A binder for this site has to reconcile two kinds of chemistry: charged side chains that need partners if they are to give up water, and nonpolar ones that need a close fit. The target is the signal recognition particle 19 kDa protein from a Thermoplasmatota archaeon, and the binder is a nanobody, numbered sequentially rather than by an antibody scheme. All structures and outcomes here are computed, so experiments could disagree.

Target: MVRKERKTWIIYPEYFDKSKSRSEGRRVPTELSVSSPKLKEIGAILDSLDIPNRLEKYQHHPASWYEGNGRVFIPKQKGSKQEILKIIAEKLKERKKEQ

Starting nanobody: QVQLVESGGGLVQPGGSLRLSCAASGSDVGFGIMGWYRQAPGKQRELVAHISSHGVIKYADSVKGRFTISRDNAKNTVYLQMNSLKPEDTAVYYCNERQVVPDPYGYYGGYVEDSWGQGTQVTVSS

The two are predicted to dock like this:
Amino acid sequence: MVRKERKTWIIYPEYFDKSKSRSEGRRVPTELSVSSPKLKEIGAILDSLDIPNRLEKYQHHPASWYEGNGRVFIPKQKGSKQEILKIIAEKLKERKKEQ
Amino acid sequence: QVQLVESGGGLVQPGGSLRLSCAASGSDVGFGIMGWYRQAPGKQRELVAHISSHGVIKYADSVKGRFTISRDNAKNTVYLQMNSLKPEDTAVYYCNERQVVPDPYGYYGGYVEDSWGQGTQVTVSS
């Protein structure tokens, strides 16, 4: 068995959280951030973009500042991880305004 | 690692209805996007409908309002209710499941797997 094409990115809700500093996990500018981003919202956005994704709602690992908020795995997309994070952030903001 | 078993195809007259079923078994069932694609002779395989593990549904424009996709996560089964069938719906219908399979530790990456059923023929004709 060969795992040569198994390259994914891990995305955490904290990446998009307006209340977090960059040292606390935020990865997009504050103006692209939202209050209380939810894992399910990120999953729904990825589905709407036709990006396969796997949600892990509970993660019991030593990375304590990510504990309890879950994470999502996606295949690496064309371009950089930062580019997809910005797209997700923009969609999160749109969802918050429309919902 | 996921096996898909389709049923429900057949011959039906225009305006009729059929219900396709796709049962998934194996390891890691229930985590992926499941759905239906179809391929008519001489044409490319096209999406009909899919439904994510989170309940997000997408339909091809040609079937909106006539077809309904649903999933029963307890049975790992996806259904396609096809109403108001037209001759242009004639095709082999394939069940698909696509999922991200993470590395057991989550630090080294993972991979995408596609699983396909064998297909079931749907024929709409007088």

Each step alters the baseline, the best design so far, and is compared with it.

## Step 1: position 107

Q: Does Y107H weaken predicted binding?

A: No, it looks unaffected. Neither tyrosine nor histidine at this CDR3 position holds a steady contact with the target, which probably explains the indifference. The binder's Tyr111 picks up the target's Glu5, but the baseline stays.

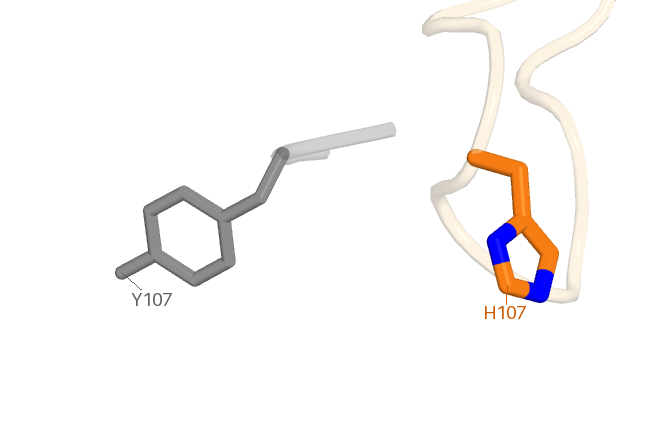
Y107H, with the old binder overlaid on the new pose and no target residue near enough to draw; close-ups show old side chains gray, new ones orange and target residues blue. These views use one predicted model apiece and draw its polar contacts as dashes; a bond that most other predictions lack is treated as absent in the text.

## Step 2: position 111

Q: Does Y111K strengthen binding in the model?

A: No, it stays about the same, and the change is dropped. In CDR3, Tyr111 rests against the target's Arg6, whereas lysine only grazes Thr8. The pose shifts, and the binder's Val112 replaces its Arg98 against the target's Pro52, perhaps offsetting the loss.

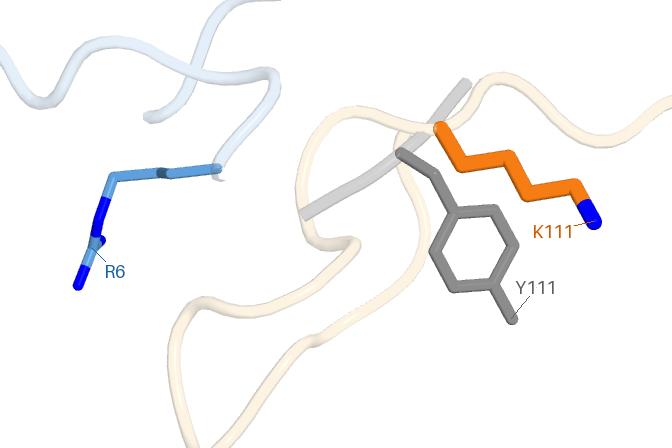
Y111K beside the target's Arg6.

## Step 3: positions 54 and 110

Q: In which direction does H54T + G110E push predicted binding?

A: Downward, so neither is kept. In the baseline, CDR2's His54 hydrogen-bonds to the target's Asp47 and lies against Gly43 and Leu55, while the backbone of CDR3's Gly110 bonds to the target's Thr8. The variant cannot be placed reliably, and either change could be responsible.

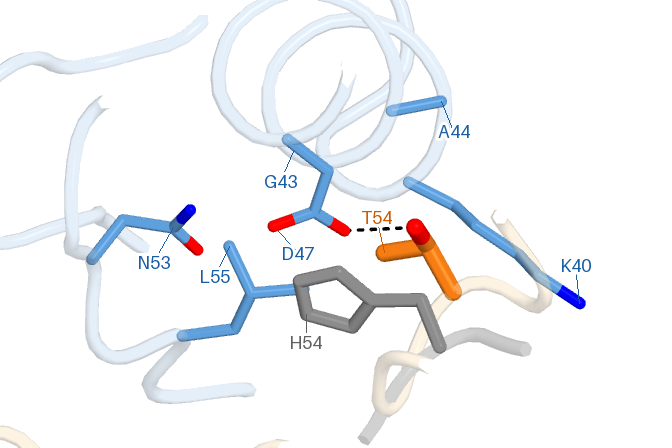
H54T near the target's Gly43, Asp47 and Leu55.

## Step 4: positions 28 and 110

Q: Is D28E + G110S expected to weaken binding?

A: No, it comes out about level, and the baseline stands. CDR1's Asp28 forms a salt bridge with the target's Arg54, and glutamate keeps that charge; serine adds a side chain where Gly110 meets the target's Thr8. The variant's pose is uncertain, so neither contact can be assumed to survive.

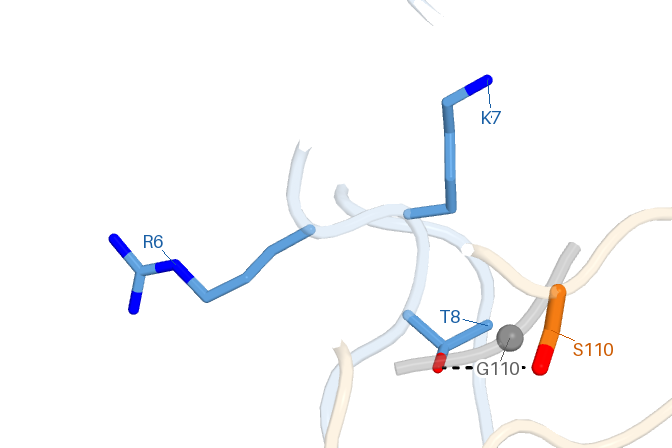
G110S near the target's Arg6, Lys7 and Thr8.

## Step 5: position 98

Q: Does R98E strengthen computed binding?

A: No, it hardly moves, and Arg98 stays. Both side chains lean on the target's Pro52 from CDR3, suggesting that their carbon stems matter more than their charge in this pose. The binder's Val112 also gains a backbone hydrogen bond with the target's Lys4.

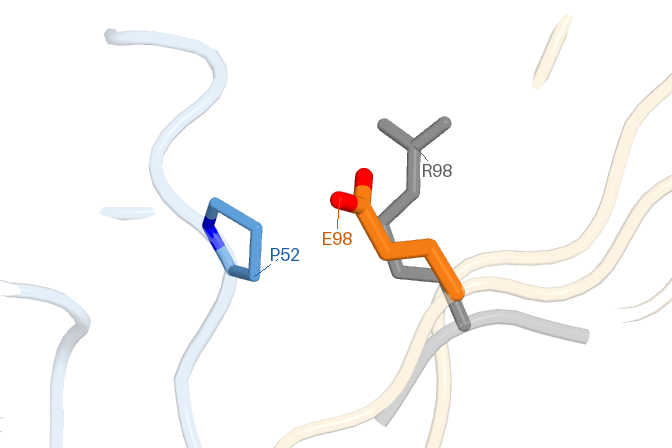
R98E beside the target's Pro52.

## Step 6: position 102

Q: Which way does P102L move predicted binding?

A: Upward, and Leu102 joins the baseline. Proline and leucine at this CDR3 position touch the same target residues, Arg54 and Phe73. The larger, more flexible leucine may cover the arginine's stem and the aromatic ring better, though the contacts alone do not establish that.

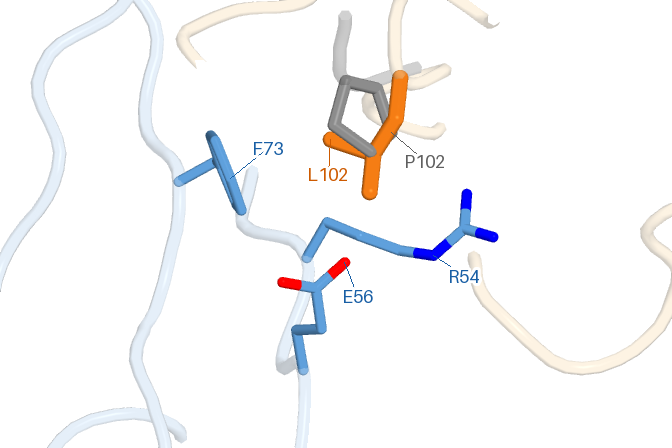
P102L with the target's Arg54, Glu56 and Phe73.

## Step 7: position 54

Q: Does H54R weaken modelled binding?

A: No, it strengthens it, and the change is kept. Histidine offers the target's Asp47 a hydrogen bond; arginine makes a salt bridge there and also hydrogen-bonds to Asn53 and the backbone of Gly43. That network apparently outweighs losing contact with Leu55 and the bond from the binder's Gln99 to the target's Arg54.

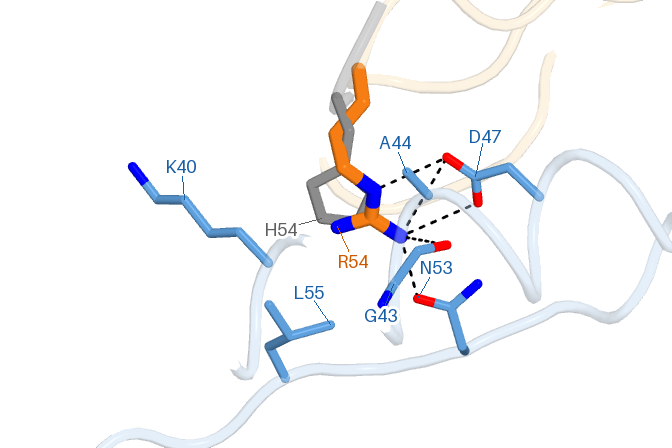
H54R among the target's Gly43, Asp47, Asn53 and Leu55.

## Step 8: positions 54 and 107

Q: Does R54H + Y107P strengthen predicted binding?

A: No, it gets weaker, and both are dropped. Histidine gives up the salt bridge to the target's Asp47 and the bonds to Gly43 and Asn53. Pro107, like tyrosine, has no lasting contact, although the binder's Tyr108 now reaches the target's Arg6 and Lys7. Step 7 makes the reversal at 54 the likelier cause.

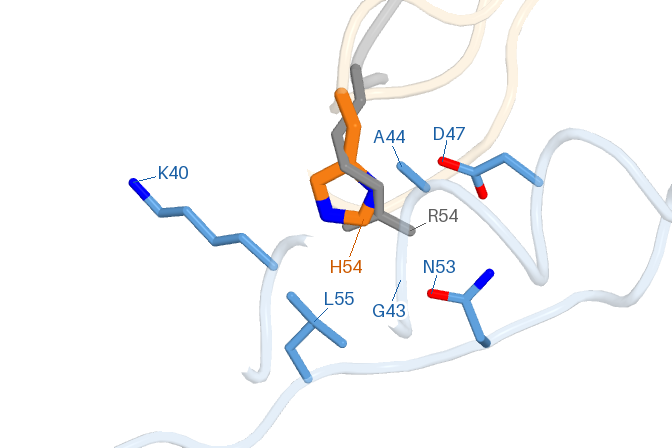
R54H among the target's Gly43, Asp47, Asn53 and Leu55.

## Step 9: position 98

Q: In which direction does R98W push computed binding?

A: Sharply downward, so the baseline holds. By now the binder's Arg98 forms a salt bridge with the target's Asp50 as well as touching Pro52. Tryptophan removes the charge and adds rigid bulk, which this loop may not accommodate, but no dependable pose emerges to confirm it.

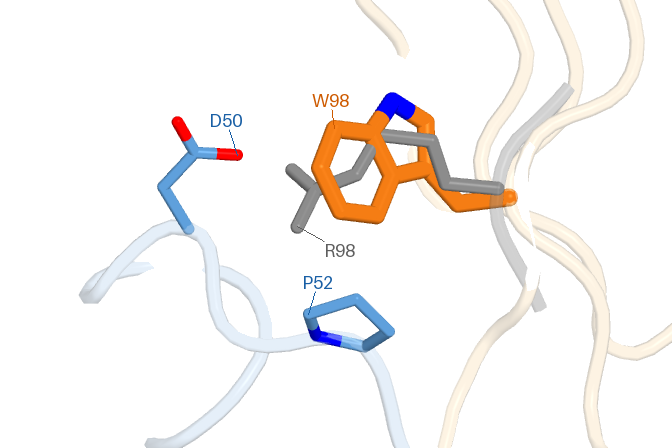
R98W near the target's Asp50 and Pro52, with the variant overlaid on the earlier design's pose.

## Step 10: position 108

Q: Does Y108N weaken predicted binding?

A: No, it looks unchanged, and Tyr108 stays. This CDR3 tyrosine only brushes the target's Thr8, while asparagine touches Ile10 and hydrogen-bonds to Arg71. Further contacts appear elsewhere, including one between the binder's Val100 and the target's Pro75, yet they bring no evident benefit.

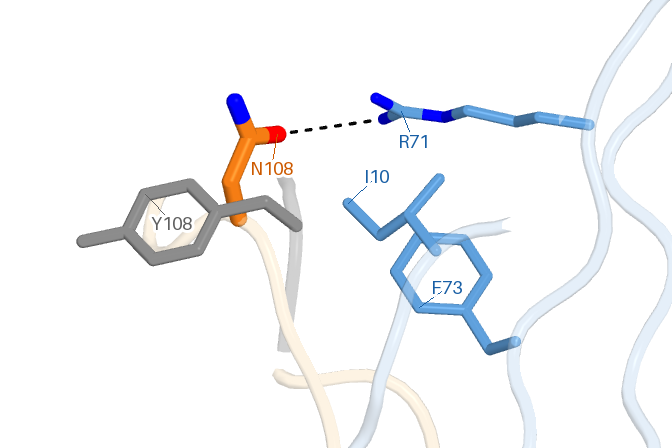
Y108N with the target's Ile10, Arg71 and Phe73.

## Step 11: position 54

Q: Is R54K expected to strengthen binding?

A: No, it weakens it, so arginine remains. Lysine keeps the salt bridge to the target's Asp47 and the bond to Asn53, and touches Leu55, but misses the backbone of Gly43. Charge alone seems insufficient: arginine's broad guanidinium group can serve more acceptors at once.

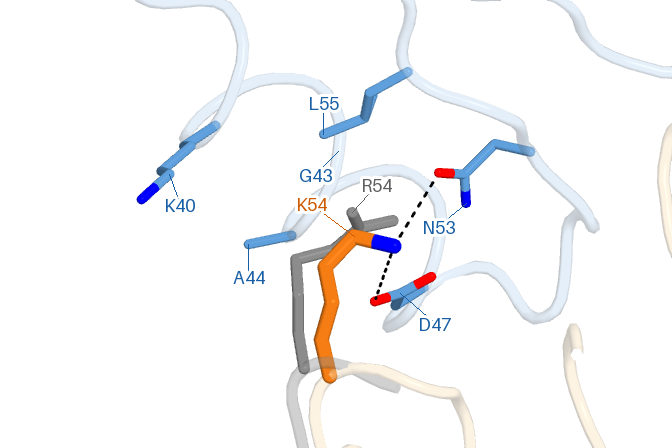
R54K among the target's Gly43, Asp47, Asn53 and Leu55.

## Step 12: position 108

Q: Where does Y108F push modelled binding?

A: Nowhere; it stays put, as does the baseline. Tyrosine skims the target's Thr8, and phenylalanine skims Lys7 and Thr8. The missing hydroxyl evidently does little here.

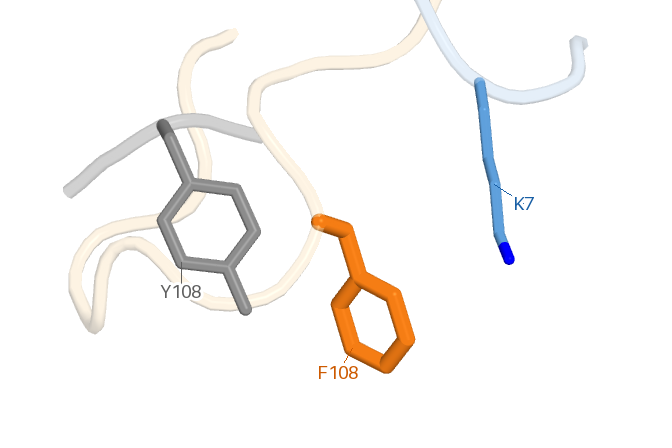
Y108F near the target's Lys7, with the old binder overlaid on the new pose.

## Step 13: position 52

Q: Does S52N weaken predicted binding?

A: Yes, greatly, and it is discarded. CDR2's Ser52 sits against the target's Asp47 and hydrogen-bonds to it, whereas asparagine scarcely makes contact. The pose shifts, and the binder's Arg54 loses its bond to the target's Gly43 backbone. The space probably suits only a small donor.

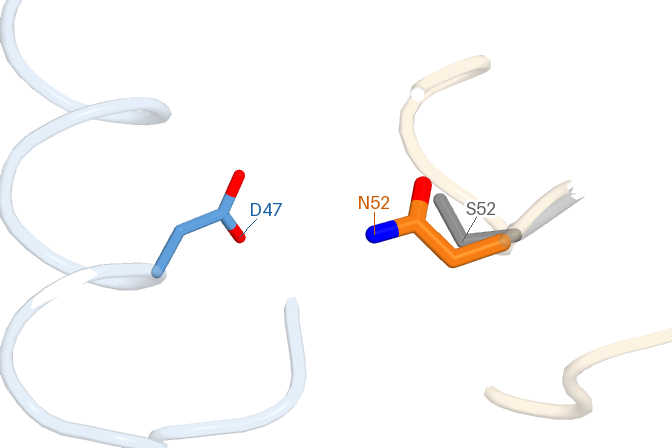
S52N near the target's Asp47, with the old binder overlaid on the new pose.

## Step 14: positions 98 and 111

Q: Does R98W + Y111K strengthen computed binding?

A: Yes, and both enter the baseline. Trp98 gives up arginine's salt bridge with the target's Asp50 but lies against Arg3 and Pro52, while the binder's Lys58 pairs with Asp50. Lys111 only grazes the target's Arg6 and Thr8, where tyrosine rested on Lys4 and Arg6. The binder's Val100 trades the target's Pro52 and Asn53 for Ile74 and Pro75.

Alone, R98W fares very badly on this same baseline, and Y111K is neutral on the starting design. The gain therefore seems to need the pair, perhaps because removing Tyr111 lets the loop settle around tryptophan.

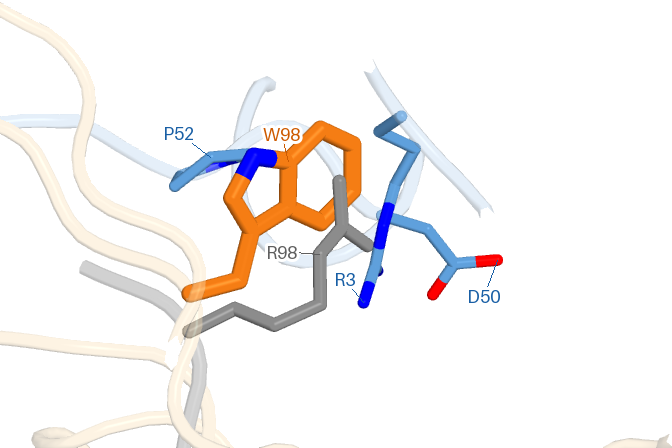
R98W with the target's Arg3, Asp50 and Pro52.

## Step 15: position 98

Q: In which direction does W98Y push predicted binding?

A: Steeply downward, so Trp98 stays. Tyrosine's smaller ring may fail to span the target's Arg3 and Pro52 as tryptophan does, although the variant's placement is too uncertain to tell.

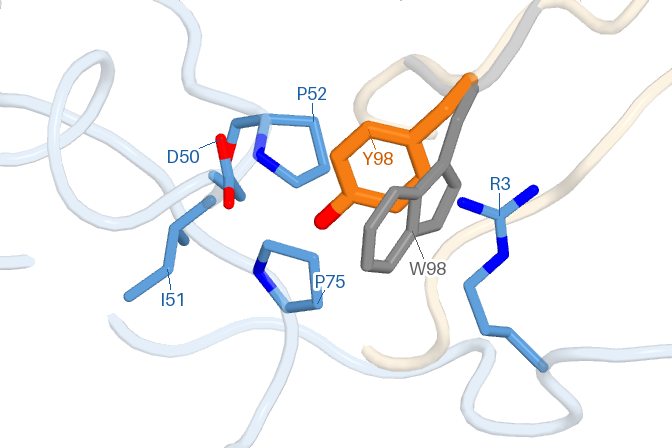
W98Y near the target's Arg3, Asp50 and Pro52, with the variant overlaid on the earlier design's pose.

## Step 16: position 100

Q: Does V100L weaken modelled binding?

A: Yes, by a large margin, and valine stays. From CDR3, both residues bond through their backbone to the target's Arg54 and touch Phe73, Ile74 and Pro75, but leucine leans on Pro52 and Asn53 instead of Arg54. The pose shifts, and despite some new contacts, the binder's Ile33, His50 and Gly110 lose theirs with the target's Pro52, Asp50 and Thr8, respectively. The extra carbon seems to push the interface out of register.

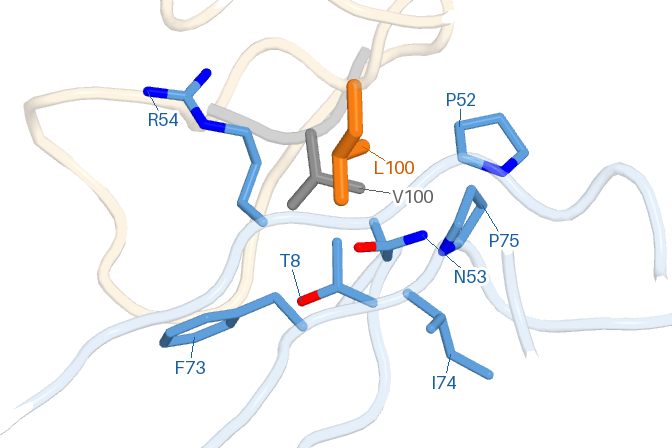
V100L among the target's Pro52, Asn53, Arg54, Phe73, Ile74 and Pro75.

## Step 17: positions 98 and 114

Q: Does W98K + D114I strengthen predicted binding?

A: No, it gets weaker, and neither is kept. Trp98's contacts with the target's Arg3 and Pro52 vanish, as does the salt bridge from CDR3's Asp114 to Arg3; neither replacement engages steadily. The binder's Lys58 also loses the target's Asp50, and its Val100 slides from Phe73 and Ile74 toward Pro52 and Asn53. The two changes' effects cannot be separated.

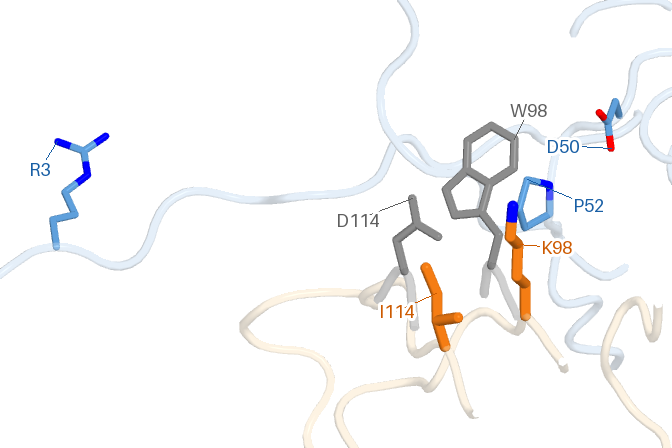
W98K + D114I near the target's Arg3, Asp50 and Pro52.

## What this target wants

The best design comes from step 14 and carries H54R + R98W + P102L + Y111K. It is predicted to bind far better than the start, with a confidently modelled interface.

Final nanobody: QVQLVESGGGLVQPGGSLRLSCAASGSDVGFGIMGWYRQAPGKQRELVAHISSRGVIKYADSVKGRFTISRDNAKNTVYLQMNSLKPEDTAVYYCNEWQVVLDPYGYYGGKVEDSWGQGTQVTVSS

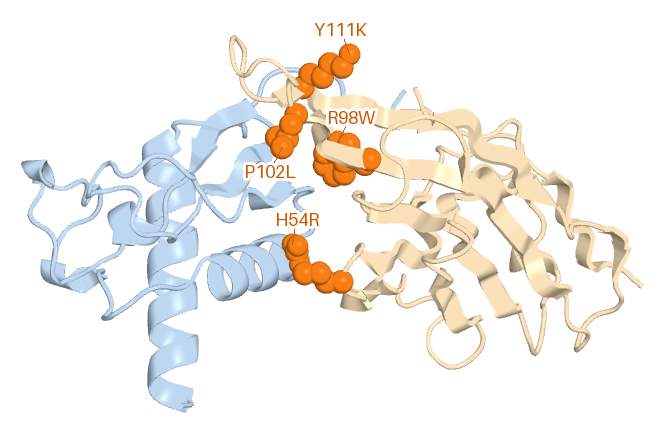
The final complex, with the target pale blue, the binder pale orange and side chains that differ from the start as orange spheres.

The predictions favor a small hydrogen-bond donor at binder position 52 and arginine at 54, both meeting the target's Asp47. In CDR3 they favor compact valine at 100 and leucine at 102 against the target's Arg54 and Phe73, and tryptophan at 98 across Arg3 and Pro52, provided Lys111 accompanies it. The binder's Asp28, Lys58 and Asp114 supply opposite charges to the target's Arg54, Asp50 and Arg3, though none is tested alone.

The models argue against enlarging the binder's Ser52 or Val100, replacing its Arg54 with lysine or histidine, or exchanging Trp98 for tyrosine. Single changes at 107 and 108 make little predicted difference, while position 98 shows that a side chain's worth can depend on the rest of its loop.